The nanobody in these designs covers a surface of helices, loops and a little strand on a SUKH-4 family immunity protein from Streptomyces. Acidic side chains lie there alongside aromatic and aliphatic ones.

Target sequence: MEDEKLQLIELSNVDGWVSGLEGVLFVPGDPVFNVYQPVESVETIAIGSRRMIRFGRTGVFGALLVDLGSENVVQQIQGNPEVSLVNTSISAFNSCLEVLLDRLPLDELEDEDEEDERSGRVAREIESALKEIDPQAYTDDSFWCEVRWSVATGDFTS

Starting nanobody (VHH): DVQLVESGGGLVQPGGSLRLSCAASGRIRRIAAIGWFRQAPGKEREFVVAISYRGKTYDAVSLEGRFTISRDNAKNTVYLQINSLRPEDTAVYYCASARGGFFFDVNSELEYSYWGQGTLVTVSS

Predicted complex (target, then binder):
Amino acid sequence: MEDEKLQLIELSNVDGWVSGLEGVLFVPGDPVFNVYQPVESVETIAIGSRRMIRFGRTGVFGALLVDLGSENVVQQIQGNPEVSLVNTSISAFNSCLEVLLDRLPLDELEDEDEEDERSGRVAREIESALKEIDPQAYTDDSFWCEVRWSVATGDFTS
Amino acid sequence: DVQLVESGGGLVQPGGSLRLSCAASGRIRRIAAIGWFRQAPGKEREFVVAISYRGKTYDAVSLEGRFTISRDNAKNTVYLQINSLRPEDTAVYYCASARGGFFFDVNSELEYSYWGQGTLVTVSS
């Protein structure tokens, strides 16, 4: 929120494809943040009849992409030909990442009950912010819903 | 961190029903899902059903809906109702808990960190 500037990964010229796309936030490859790891080199790929830019990895098996036609941010899980919505725009994706960066990781506490209760509370705060940013993208089976529940179960405490 | 204790196994006749219980204790707020697996003699352990922290259920397709999972949060206990029992259901049934992890594979036993001791179900004619 302050004056700190976060770096962007440029998407305006990828594999000779020139676009007006906004850049996606650069987040260091920190193991605590399995939500998004930038790729070393962004590339265009085809998924069915759609052209996309692959810019990141998510979890163990997922790729993060921008659909050049719709400008949606989507994920594709290894072995699944289908993509699913992450955010309705790069701007929304960047804003959702900032919600996480502002609140995570959580420090370990000596009292396990207090630590677990805090994880639940922080997860609810994150959920509220994500729904405000991009309500169409936040559904019960969505990417960000899975992130919210991972926070609640302590995945981001270290 | 998490302890799981199965109960309810036994000898049943084909066509019968059985309810297995999995009682969880310890650091239960870290449980993202509880799953049931089974291992028949001479076979690999296989996924049966699971229930997530959110209450979503996951079934192995081959079991044709004969296995129903439910949860009693007040008792920290998950139940597996097995109906229309067949001889091929004979196995040691294990409950297991997963901490989760972003996009975990509920069908893979590698996702489950804590396991119960197992309870034997024998279906004999």

Numbering is sequential along each chain, not by an antibody scheme. All complex structures are predicted, and effects on binding are read from their computed interface scores rather than measured. Each design is built on and compared with the incumbent, the best so far. Initially this is the starting nanobody, which has no reliable placement on the target.

## Design 1

A32P in CDR1 with L110E in CDR3 is predicted to weaken binding. Proline restricts the backbone and glutamate adds negative charge, but neither version docks convincingly, so contacts cannot explain the result.

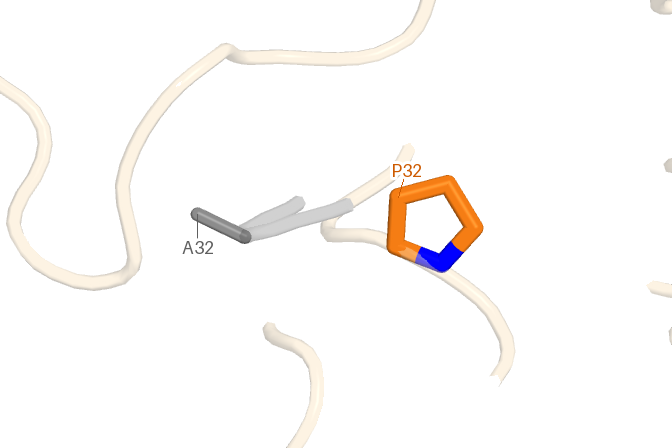
Binder A32P, with the old binder overlaid on the new pose and no target residue close enough to draw; close-ups show old side chains gray, new ones orange and target residues blue. Throughout, dashed lines are the polar contacts of just the one model drawn; the description keeps to bonds found in a majority of the models.

## Design 2

R29F and A32S, both in CDR1, give a predicted loss. A charged side chain becomes aromatic and a methyl gains a hydroxyl, with the binding mode still unresolved.

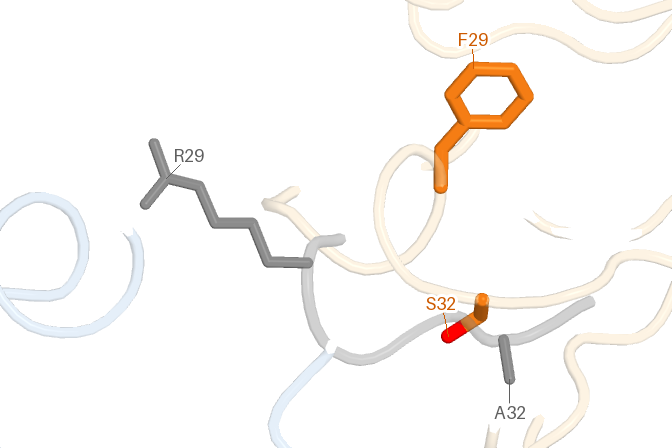
Binder R29F and A32S, with the old binder overlaid on the new pose and no target residue in range.

## Design 3

With R27N in CDR1 and F103Y in CDR3, predicted binding is weaker. The pair removes a positive charge and keeps a bulky ring at 103; placement remains uncertain.

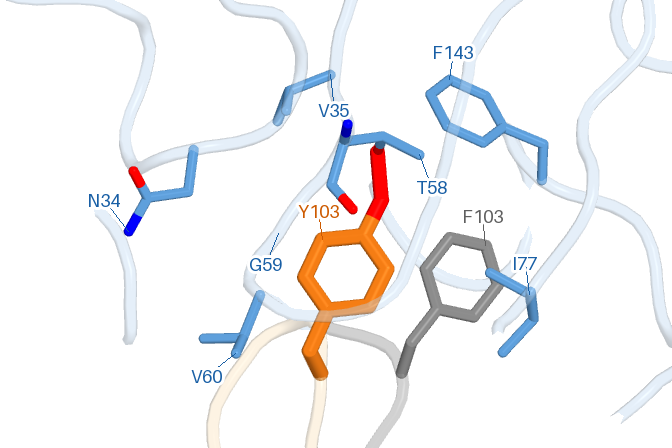
Binder F103Y near target V35, G59, V60 and F143.

## Design 4

I31K in CDR1 plus R54N in CDR2 is inferior by the score. Shifting a positive charge between loops yields no dependable interface, and the starting nanobody stays the incumbent.

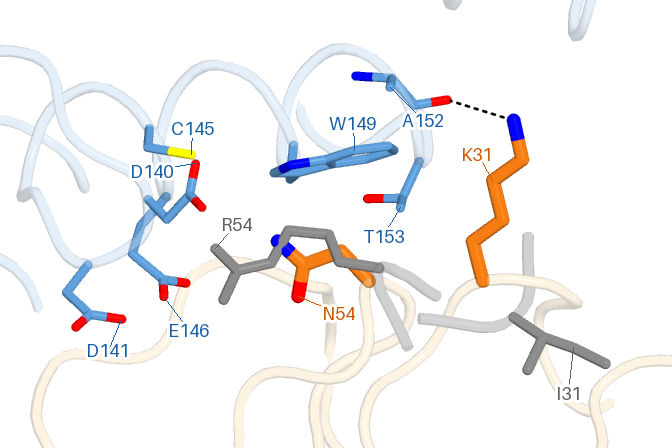
Binder R54N and I31K near target D140, E146, W149 and T153.

## Design 5

R29N in CDR1 and F103G in CDR3 bring a large predicted gain, and both carry forward. A well-defined complex appears: binder N29 rests against target D116, and G103 forms a backbone-to-backbone hydrogen bond with target V60. Removing the ring plausibly lets the main chains approach, although neither substitution is tested alone.

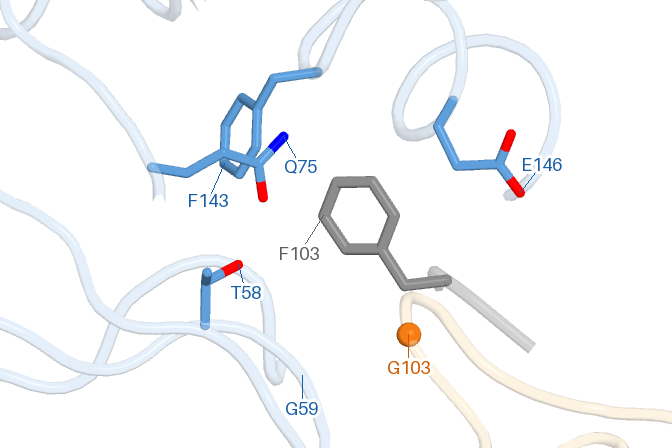
Binder F103G near target T58, G59 and F143.

## Design 6

R27N with G103S is expected to reduce affinity sharply. The model no longer settles on a binding mode. In the incumbent, binder R27 forms salt bridges with target E112, E115 and D116, which neutral asparagine cannot replace. Even serine may also crowd the backbone contact at 103.

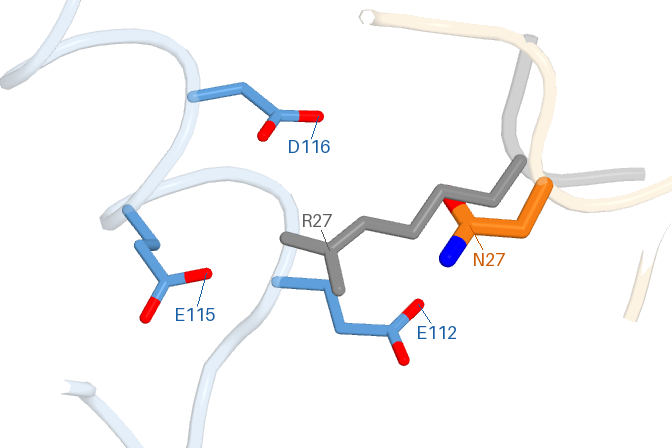
Binder R27N, overlaid on the earlier pose, near target E112, E115 and D116.

## Design 7

R54P in CDR2 with G100S in CDR3 is predicted to strengthen binding, making a new incumbent. Binder R54 gives up a salt bridge to target E146 and a hydrogen bond to the D140 backbone, while proline lies against C145 and W149. Binder S100 hydrogen-bonds to target D155, which glycine only grazed. Binder R27 also switches from target E115 to D113. Compact nonpolar packing and the added hydrogen bond may outweigh the lost charge pairing.

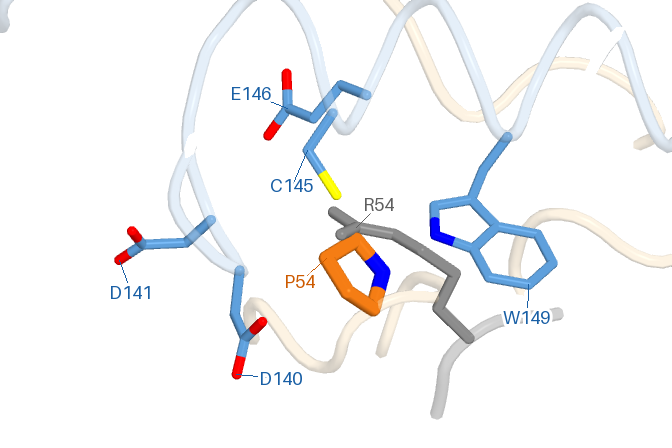
Binder R54P near target D140, C145, E146 and W149.

## Design 8

K56S in CDR2 and S100R leave predicted binding essentially unchanged, so neither is kept. Binder S56 hydrogen-bonds to target E146, which lysine scarcely reached, and R100 replaces serine's hydrogen bond to target D155 with a salt bridge. These attractive-looking contacts bring no net benefit.

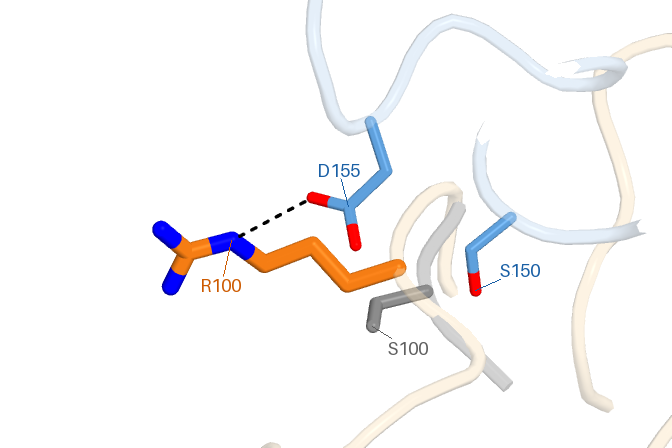
Binder S100R near target S150 and D155.

## Design 9

For R99E and D105K, both in CDR3, predicted binding is much weaker. The pose becomes unreliable. Binder R99 had hydrogen-bonded to target T153 and lain against G154, while D105 contacted target F61. Glutamate at 99 may be repelled by nearby target D155, but the two charge reversals cannot be separated.

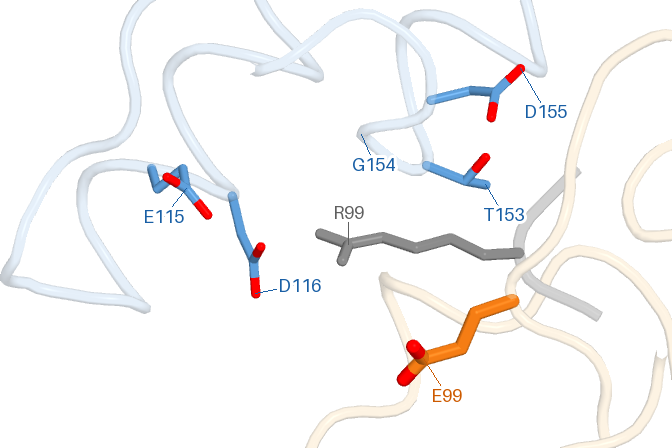
Binder R99E near target D116, T153, G154 and D155.

## Design 10

Y53H in CDR2 with D105V is a predicted loss. Binder H53 preserves tyrosine's contact with target W149, but V105 makes no stable contact where aspartate met target F61. Binder F102 also loses target F143 and S150, and G103 its hydrogen bond to target V60. This loosening of CDR3 probably outweighs new CDR2 contacts with target E146.

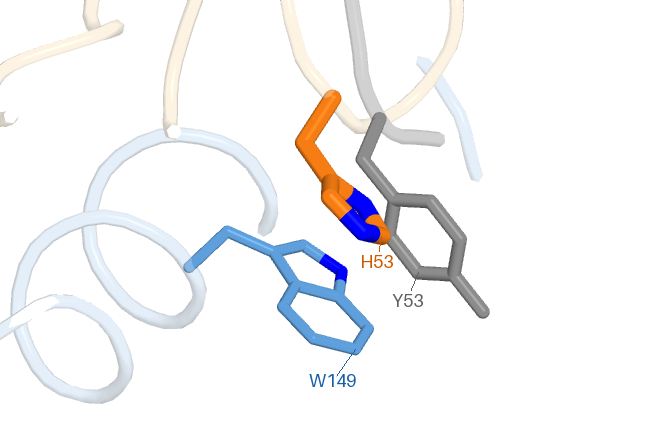
Binder Y53H beside target W149.

## Design 11

A32G and G101A, in CDR1 and CDR3, are together superior by the score and enter the incumbent. Binder A101 keeps glycine's backbone hydrogen bond to target S150 and adds packing against W149, a natural use for a methyl beside an indole ring. Binder G32 largely relinquishes alanine's contact with target T153, while P54 and Y58 gain contacts with target E146.

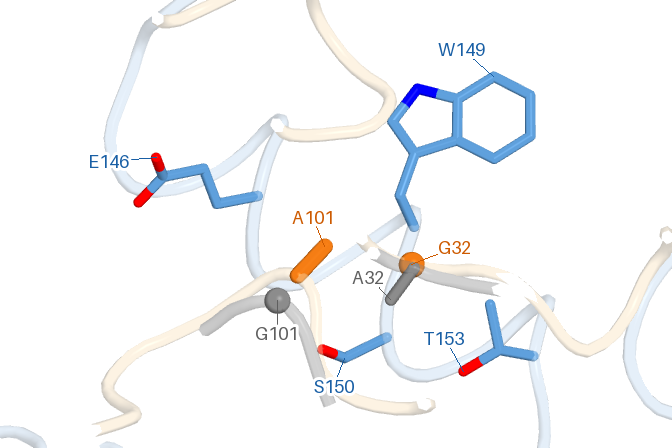
Binder G101A and A32G near target W149, S150 and T153.

## Design 12

S52N with Y53R, both in CDR2, is expected to enhance affinity, and both are retained. Binder N52 hydrogen-bonds to target E146, which serine hardly touched, while Y58 loses its own bond there. Binder R53 takes over tyrosine's packing against target W149. Asparagine's extra reach and arginine's compatibility with aromatic faces could each contribute.

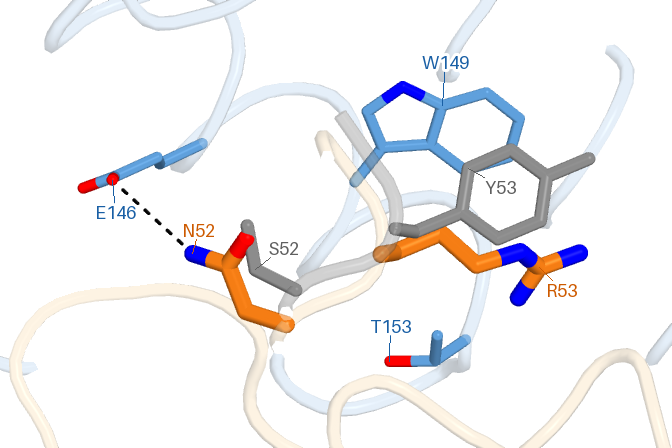
Binder Y53R and S52N near target E146, W149 and T153.

## Design 13

N29S with G103P is predicted to weaken binding greatly. Binder S29 keeps the hydrogen bond to target D116 but not asparagine's packing. Binder P103 loses the backbone bond to target V60 and only brushes T58 and G59. Proline, with a constrained backbone and no amide hydrogen, is the likelier culprit.

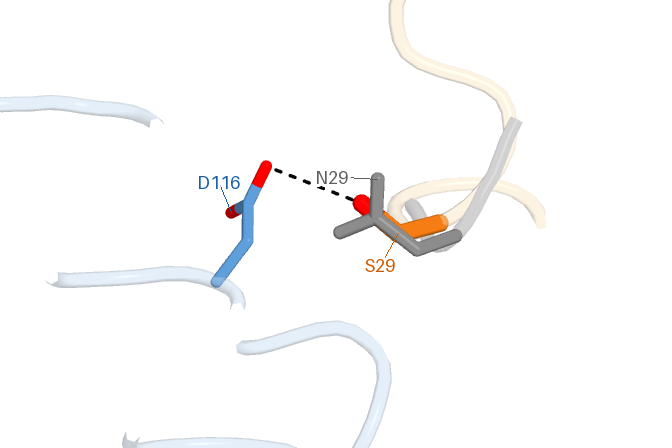
Binder N29S beside target D116.

## Design 14

Y58N in CDR2 and S100N give a large predicted loss. No trustworthy complex remains. Binder Y58 had only marginal contact with target E146, and S100 hydrogen-bonded to target D155. Asparagine can also donate hydrogen bonds, so these contacts leave the size of the loss unexplained.

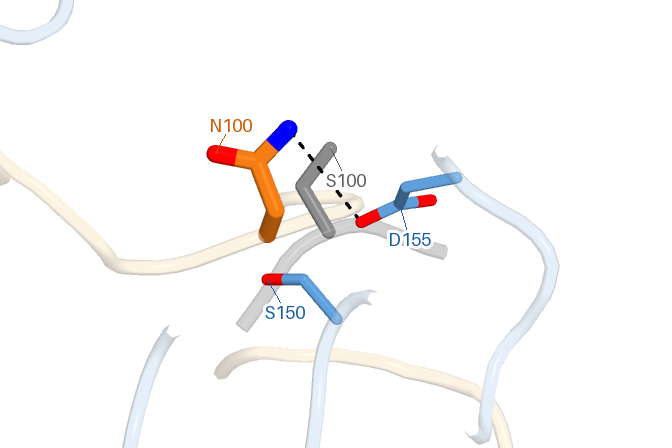
Binder S100N near target S150 and D155.

## Design 15

S100R paired with A101G is far inferior by the score. Binder R100 again trades the hydrogen bond to target D155 for a salt bridge. Binder G101 keeps its backbone bond to target S150 but loses W149, and F102 loses its own bond to S150. Since R100 was tolerated alongside G101 in design 8, the missing methyl may matter especially now that positions 32, 52 and 53 have changed.

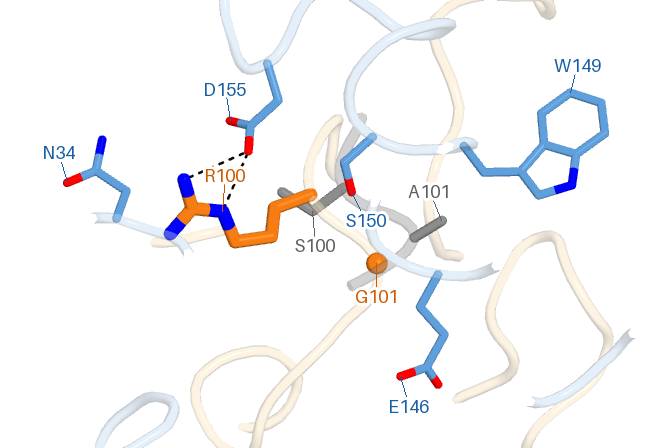
Binder S100R and A101G near target W149, S150 and D155.

## Design 16

With G32Q and S100H, predicted binding is far weaker. The nanobody's placement becomes doubtful. Binder G32 had skimmed target T153 and S100 had bonded to target D155. Glutamine may be too long where glycine and alanine fit, or the rigid histidine ring may sit poorly.

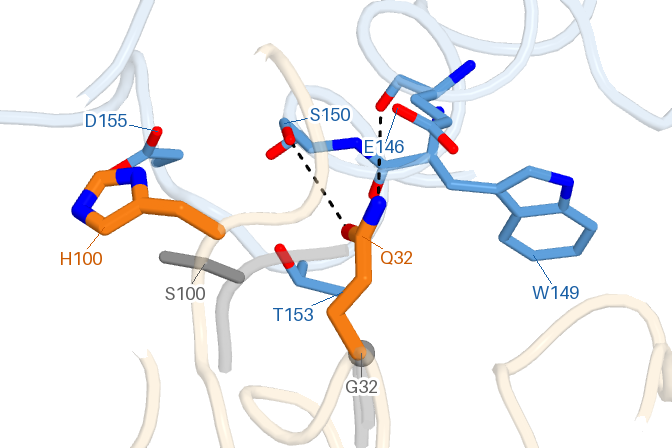
Binder G32Q and S100H near target W149, T153 and D155.

## Design 17

N29F with R53Y is expected to reduce affinity substantially. The model loses its defined pose, in which binder N29 bonded to target D116 and R53 lay against target W149. Tyrosine at 53 served in earlier incumbents, so suspicion falls mainly on phenylalanine, whose side chain offers the aspartate no hydrogen bond.

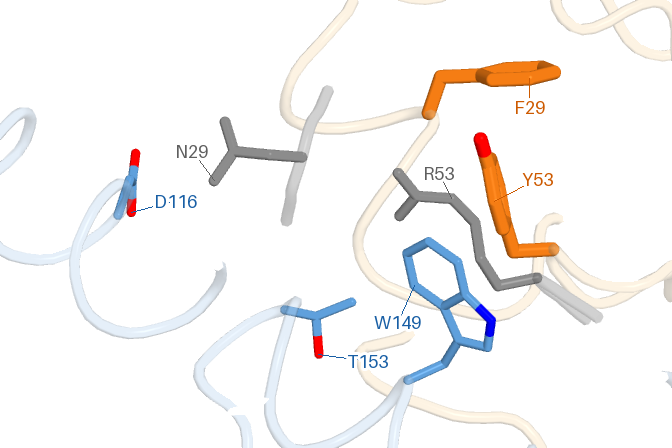
Binder N29F and R53Y, overlaid on the earlier pose, near target D116, W149 and T153.

## The final design

Design 12 is the best overall, with a confidently modelled interface and much stronger predicted binding than the start. It carries R29N, A32G, S52N, Y53R, R54P, G100S, G101A and F103G.

Final nanobody: DVQLVESGGGLVQPGGSLRLSCAASGRINRIGAIGWFRQAPGKEREFVVAINRPGKTYDAVSLEGRFTISRDNAKNTVYLQINSLRPEDTAVYYCASARSAFGFDVNSELEYSYWGQGTLVTVSS

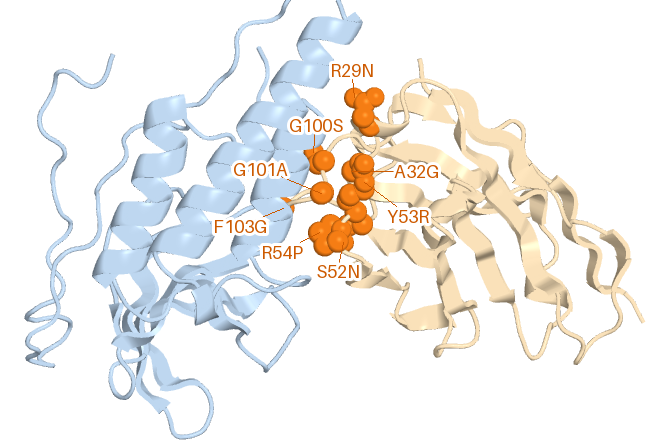
The whole final complex, with the target pale blue, the binder pale orange and side chains that differ from the start as orange spheres.

## What this target wants

Substitutions came in pairs, so preferences at single positions are inferences. At the target's acidic patch of E112, D113 and D116, the predictions favor arginines at binder 27 and 30 and a small polar residue, preferably asparagine, at 29. Around target W149, they favor proline at binder 54, alanine at 101 and arginine at 53, with N52 hydrogen-bonding to target E146.

CDR3 carries much of the remaining interface. Binder R99 engages target T153 to D155, and S100 donates a hydrogen bond to D155. The ring of binder F102 nestles among target V35, F143, E146 and V147. Glycine at binder 103 allows backbone pairing with target V60, and binder D105 lies against target V60 and F61.

The predictions argue against any tested side chain at binder 103, bulk at 32, phenylalanine at 29, removing the positive charge at 27 or 99, and replacing D105 with valine or lysine. At 100, asparagine and histidine appear only in poorly scoring designs, and arginine shows no advantage despite its salt bridge.